Side-chain substitutions in a minibinder against RraB

The target, ribonuclease E inhibitor RraB from Alphaproteobacteria: MPVFEQHGKYRLERDGFILKLDASGQVNDETILAYTQEVLDAVQEFGGEPFAIYSRYDGQVLLTHEAESRLRDNIAERVAAGMCAAALNLNNSDYRLIVAAQIGGLYEEMGVPWREFEKYEDAKSWLEAHIADARQRASG

The starting 82-residue binder: MTIELLMEAGKDEDGNRYVTIYLDVDGDEPDLEADLDAEFTEDSTDEEIDETLDKAFSKFGSLFSEKFMEALKEQAKELLRQ

In silico complex, binder last:
Amino acid sequence: MPVFEQHGKYRLERDGFILKLDASGQVNDETILAYTQEVLDAVQEFGGEPFAIYSRYDGQVLLTHEAESRLRDNIAERVAAGMCAAALNLNNSDYRLIVAAQIGGLYEEMGVPWREFEKYEDAKSWLEAHIADARQRASG
Amino acid sequence: MTIELLMEAGKDEDGNRYVTIYLDVDGDEPDLEADLDAEFTEDSTDEEIDETLDKAFSKFGSLFSEKFMEALKEQAKELLRQ
């Protein structure tokens, strides 16, 4: 049986001050709880410096209102820790409009600059510009 | 809790558009499930499509945000436009 496991899979990877999330399969409430805790742990390594996140979601992302609420709180903690921008890659999402509404909608609610990108290298350039801007504001 | 959404769309032999949507939530609370097979002509309006989808899926509104429910309908309509 090819596995869309009943739980989604995720991986975190750091590229400078960009935290890359790759999530696949059926990303539901349990998967969100797991990776968002790992994100909060990982951003501690940025030491309060501005950082950004690049999130790739392959497969299904389907969140209840309760999971959305928990993710909202998690994003607020990321912002307090220095998150200044977010990029989404939804090229292989089964239901791109749903993911954009749920996750992009949370970034929009919280005033986090966000965009969809097809390629990481384009997202990286955009995210690094935001990180640089945030550093200048902190210096000035 | 396990959430499954399957959407497919296409055209039938007469050129009418169809969409098949299955949404299932299986967890500790009462399980909710809906299975829709619907056909639309080229003349069907977005309002008619929305009404059909609401009849089938509005019961999920207590589990999902309004934003999710609106996006579900928009995703289905995007598939119908292919």

The site comprised target loop residues, including Q60, L62 to T64 and Y95, and helical residues, including H65, E68, R96 to I98, Q102 and E109. The binder faced it with its N-terminal loop, first strand, second helix and the loop preceding that helix. All structures and binding outcomes here were computed, not measured. Each design was built on and compared with the baseline, the best design up to that point. Residues belong to the binder unless marked as the target's.

The first design combined L72→Y and Q75→M in the second helix. L72 grazed target I98, while Q75 lay against target Y95 and L97 and hydrogen-bonded to the backbone of target R96 and L97. It ranked far worse, and no reliable complex was predicted. Methionine cannot replace the amide's hydrogen bonds, and tyrosine may have been too bulky.

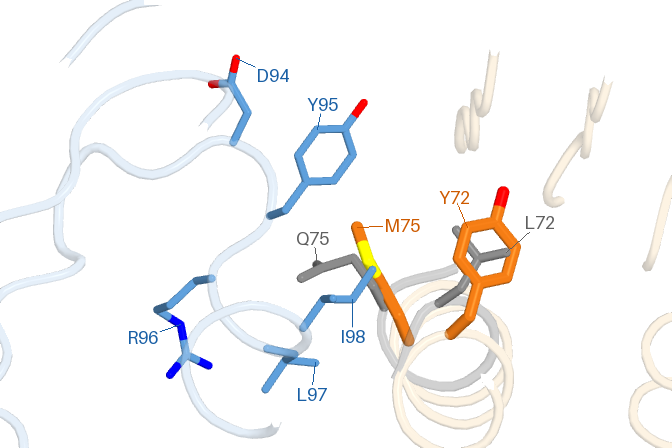
Q75→M and L72→Y near target Y95 to I98, with old side chains gray, new ones orange and target residues blue. In every panel, a dashed line is a polar contact in that particular model; the text counts only contacts that most of the models share.

E4→Y altered a strand residue that brushed target Q26, Q60 and L62, and K67→Y a helix residue that touched target A101 and formed a salt bridge with target E109. Predicted affinity fell steeply, leaving the binding mode uncertain. Loss of the positive charge was a plausible cause.

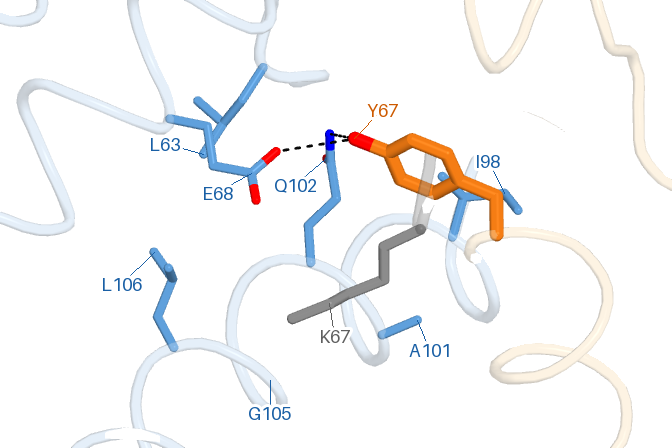
K67→Y among target E68, A101, Q102 and G105.

In the N-terminal loop, T2→S and I3→W replaced residues that lay marginally against target Q6 and more firmly against target L62, respectively. The design ranked worse. S2 held no contact, although W3 spread over target Q26, N28 and Q60 to L62 and added backbone hydrogen bonds. This wider footprint did not account for the decline.

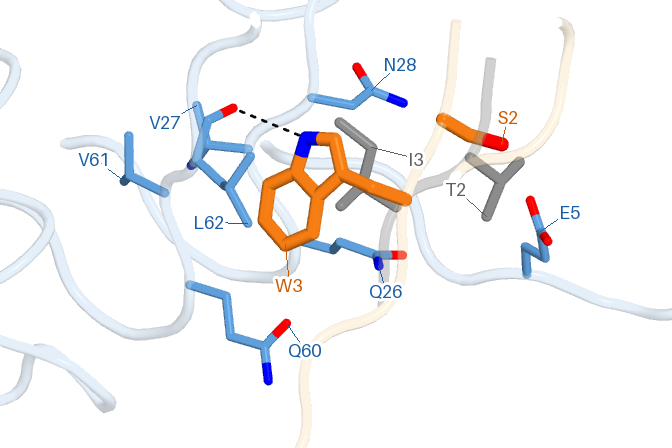
I3→W and T2→S near target Q26, N28, Q60 and L62.

Next came F64→L and K67→D. F64, in the loop before the second helix, rested on target L63 and T64, and K67 paired with target E109. The result was inferior by the score. L64 only skimmed target H65, and D67 put a negative charge near target E109, probably turning attraction into repulsion.

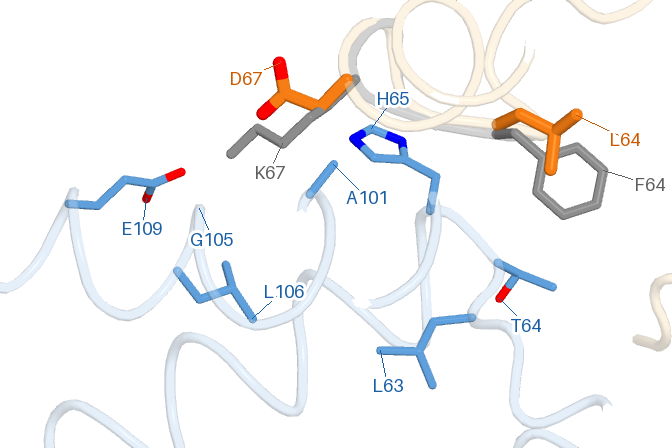
K67→D and F64→L near target L63, T64, H65 and E109.

L6→F changed a strand residue at the edge of target Y95, and S65→Q a loop residue hydrogen-bonded to target E68. This design ranked far worse and could not be placed with confidence. The longer glutamine may have been unable to make serine's short-range bond, though phenylalanine could also have contributed.

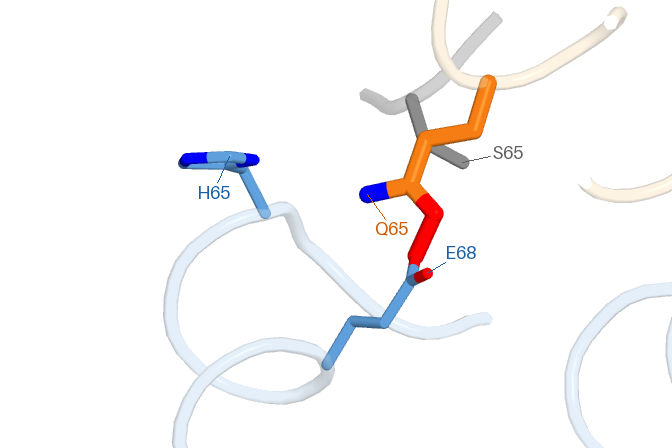
S65→Q beside target H65 and E68.

F68→P and E74→V both lay in the second helix, where F68 nestled against target L62, I98 and Q102 and E74 just reached target L97. A large fall in predicted affinity followed, with no dependable model of the complex. Proline removed a central aromatic ring and probably distorted the helix.

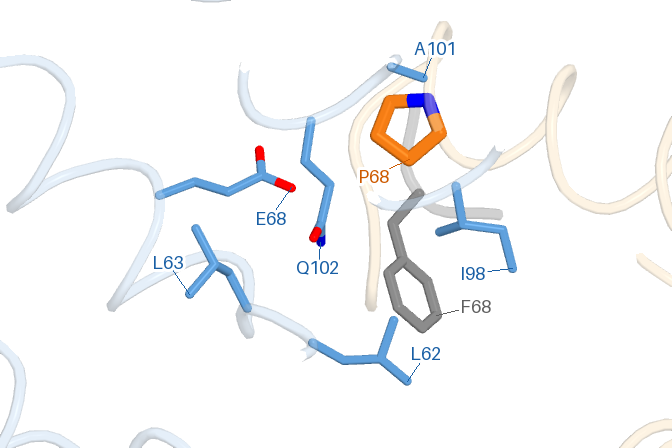
F68→P facing target L62, I98 and Q102.

I3→P was paired with A71→G, replacing a loop contact with target L62 and a helix contact with target I98. The design ranked better and became the baseline. P3 touched target L62 and T64 and made a backbone hydrogen bond to target Q26. G71 made only faint contacts, but K67 gained target Q102 and G105, and T2 gained target N28. Proline may have stiffened the loop, or glycine let the helix settle closer; the effects were not separated.

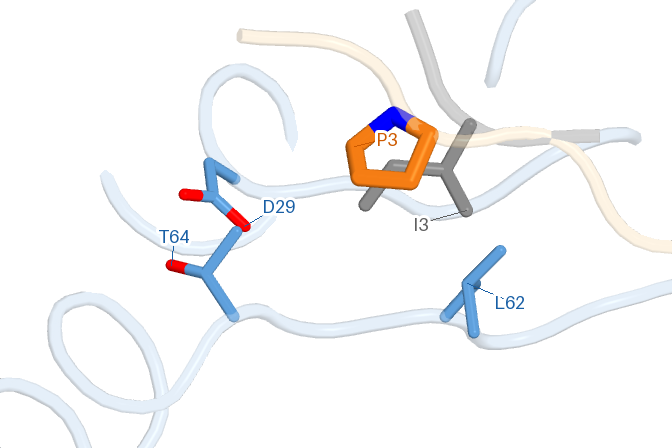
I3→P near target L62 and T64.

L5→V shortened a strand residue that touched target Y95 and bonded through its backbone to target Q60. E78→K reversed the charge of a helix residue salt-bridged to target R96 and touching target L97. The pair was far inferior by the score. V5 kept its contacts and added some, whereas K78 retained only target L97, suggesting that the broken salt bridge was costly.

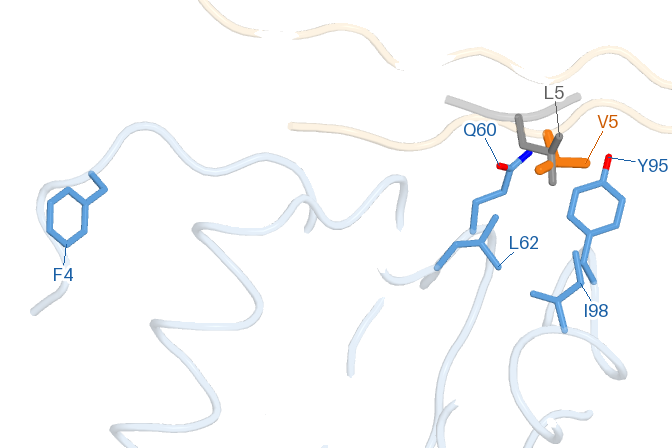
L5→V among target Q60, L62 and Y95.

M7→I and Q75→D flanked target Y95. M7 met it through both side chain and backbone, and Q75 also bonded to the backbone of target R96 and L97. Predicted affinity dropped sharply. I7 preserved its contacts, while the bonds from D75 shifted to target L97 and I98. Burying a charge that cannot donate hydrogen bonds may have been unfavorable here.

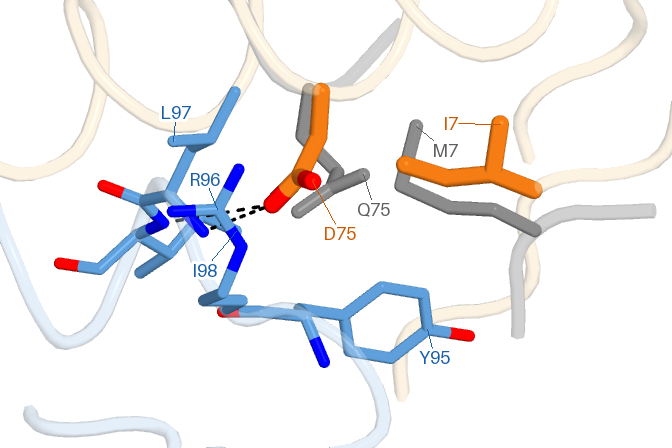
Q75→D and M7→I around target Y95 to I98.

M1→A and L63→Y changed loop residues that both leaned on target T64; L63 also shared a backbone hydrogen bond with target H65. The design ranked worse. That bond survived, but neither new residue held target T64, and the distant E78 salt bridge disappeared. The binder may have shifted as a whole.

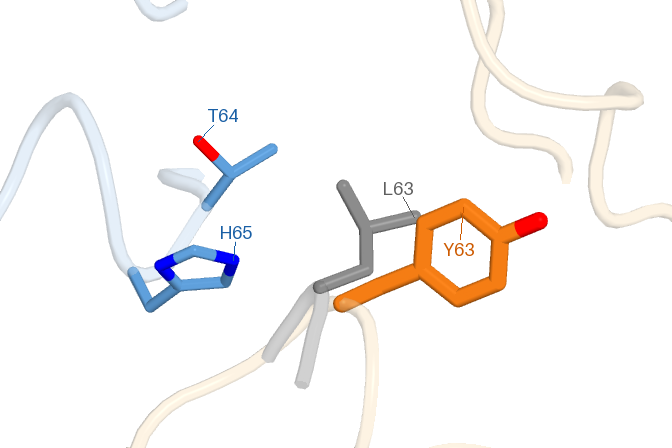
L63→Y beside target T64 and H65.

E4→Y returned, this time with E33→A. E4 brushed target Q26, Q60 and L62, and E33, in the third strand, had no lasting target contact. The ranking was essentially unchanged, and the baseline was kept. Y4 stayed equally peripheral, which pointed to K67→Y as the likelier liability in the earlier pairing, albeit on a different baseline.

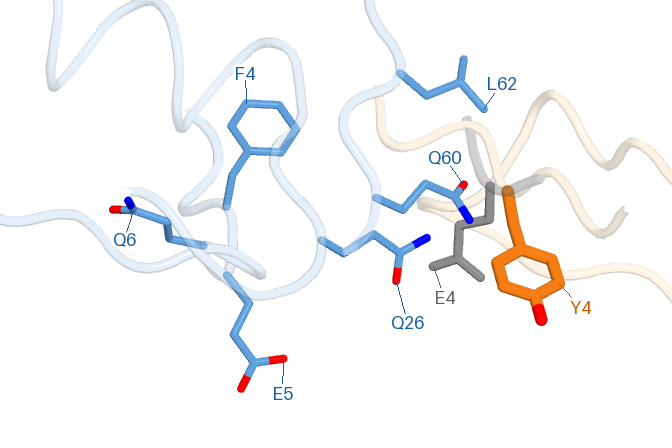
E4→Y near target Q26, Q60 and L62.

L6→M, at the margin of target Y95, was combined with E33→W, away from the interface. Predicted affinity stayed about level, and neither was adopted. M6 remained marginal and W33 did not engage the target, consistent with minor roles for both.

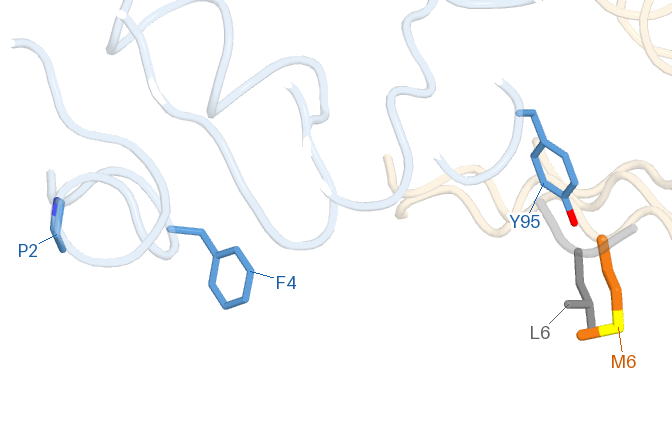
L6→M near target F4 and Y95.

D35→R altered a third-strand residue with no steady partner on the target, and E74→A a helix residue in slight contact with target L97. Predicted affinity rose, and both substitutions entered the baseline. A74 sat against target L97, while R35 remained out of contact. Alanine favors helices and probably suited this leucine better than a carboxylate did, but an indirect effect of R35 was not excluded.

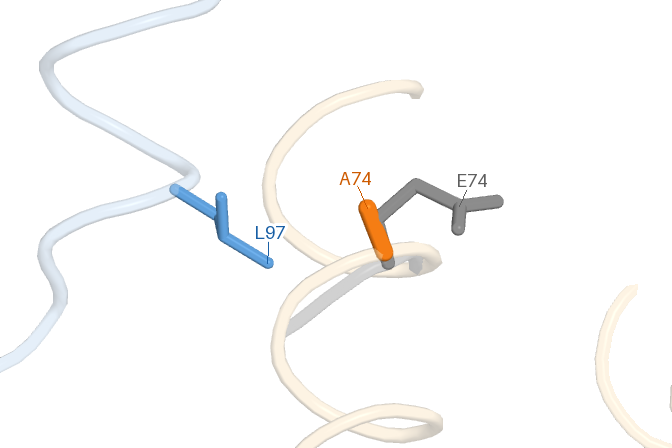
E74→A beside target L97.

T2→I and L6→Y enlarged residues that only grazed target N28 and Y95, respectively. This design was inferior by the score. Both contacts stayed faint, with I2 also skimming target Q26, and they offered no clear explanation.

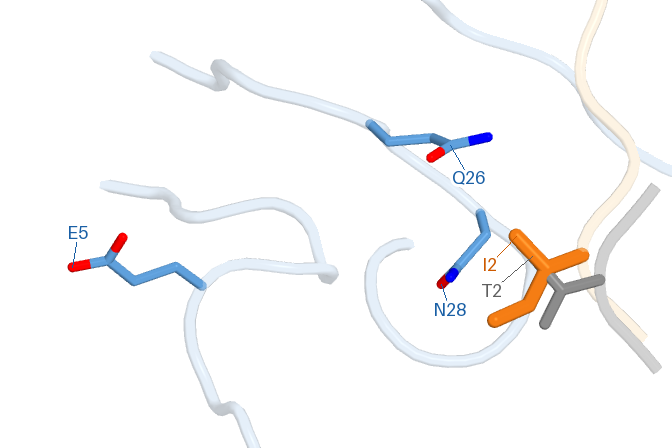
T2→I near target Q26 and N28.

F64→E and K67→L followed. F64 now lay loosely along target L62 to H65. K67 contacted target E68, Q102, G105 and L106 and bridged to target E109, despite the nearby positive charge of target R72. The design ranked far worse. E64 touched target H65, and L67 kept the side-chain contacts but not the salt bridge, while M7 lost its backbone bond to target Y95. Nonpolar contact apparently could not replace the charge, though the loss of F64 may also have mattered.

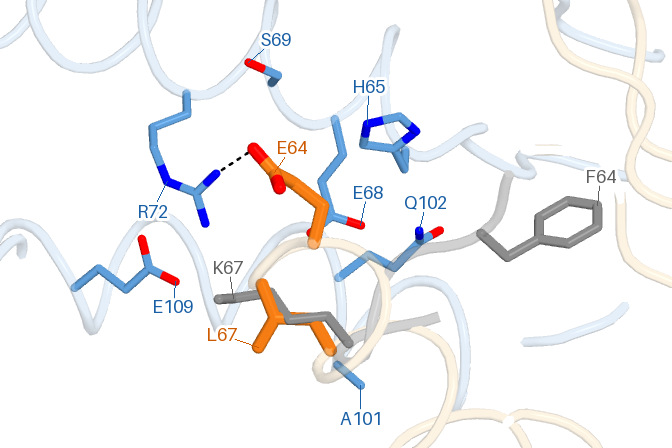
K67→L and F64→E near target H65, E68, R72 and E109.

F68→T and L72→M changed helix residues sharing target I98, with F68 also covering target L62 and Q102. Predicted affinity fell. T68 kept target Q102 and hydrogen-bonded to target E68 but left target L62 and I98, both of which M72 touched. The small polar residue probably covered this hydrophobic patch less well than the ring.

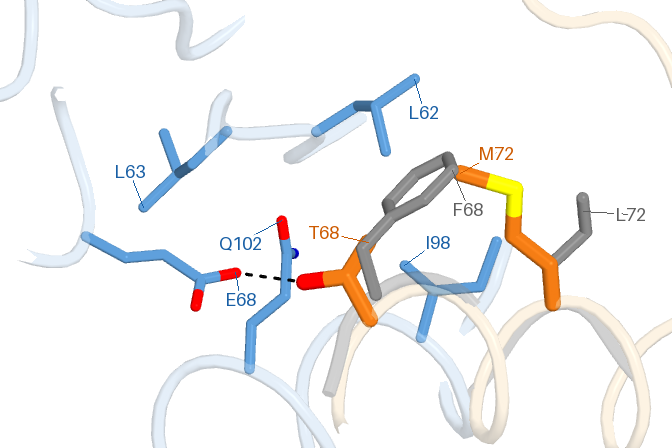
F68→T and L72→M near target L62, E68, I98 and Q102.

L5→T was combined with F64→L. L5 lay against target L62 and Y95 and bonded to target Q60, and F64 skirted target L62 to H65. The design was far inferior by the score. T5 lost those contacts, keeping only a backbone bond to target Y95, which M7 no longer made; L64 stayed peripheral. A short, β-branched side chain may have fitted poorly, as valine may have earlier, although F64→L had also appeared in a lower-ranked design.

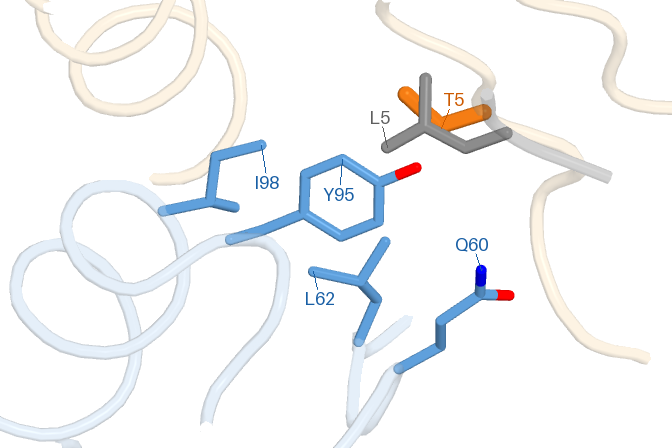
L5→T among target Q60, L62, Y95 and I98.

The best design overall carried I3→P, D35→R, A71→G and E74→A. It ranked far better than the starting binder, and its interface was predicted with confidence.

Its sequence: MTPELLMEAGKDEDGNRYVTIYLDVDGDEPDLEARLDAEFTEDSTDEEIDETLDKAFSKFGSLFSEKFMEGLKAQAKELLRQ

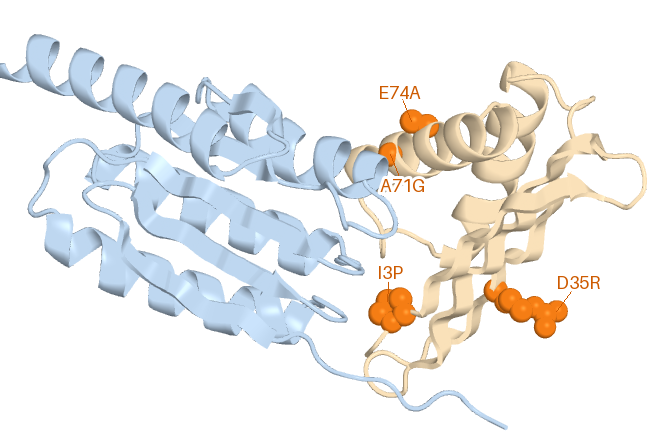
The final complex, with the target pale blue, the binder pale orange and side chains that differ from the start as orange spheres.

Although the substitutions were tested in pairs, the predictions favored a consistent pattern. Hydrophobic L5, M7, F68 and L72 covered target L62, Y95 and I98, anchored by backbone bonds from L5, M7 and L63 to target Q60, Y95 and H65. Around them, the favored polar residues were lysine at 67 for target E109, glutamate at 78 for target R96, serine at 65 for target E68 and glutamine at 75 for the backbone of target R96 and L97. Compact residues were preferred at 3, 71 and 74. The predictions argued against removing either salt bridge, replacing F64, F68 or Q75, or shortening L5, and showed no benefit from added bulk at the edge positions 2, 4 and 6.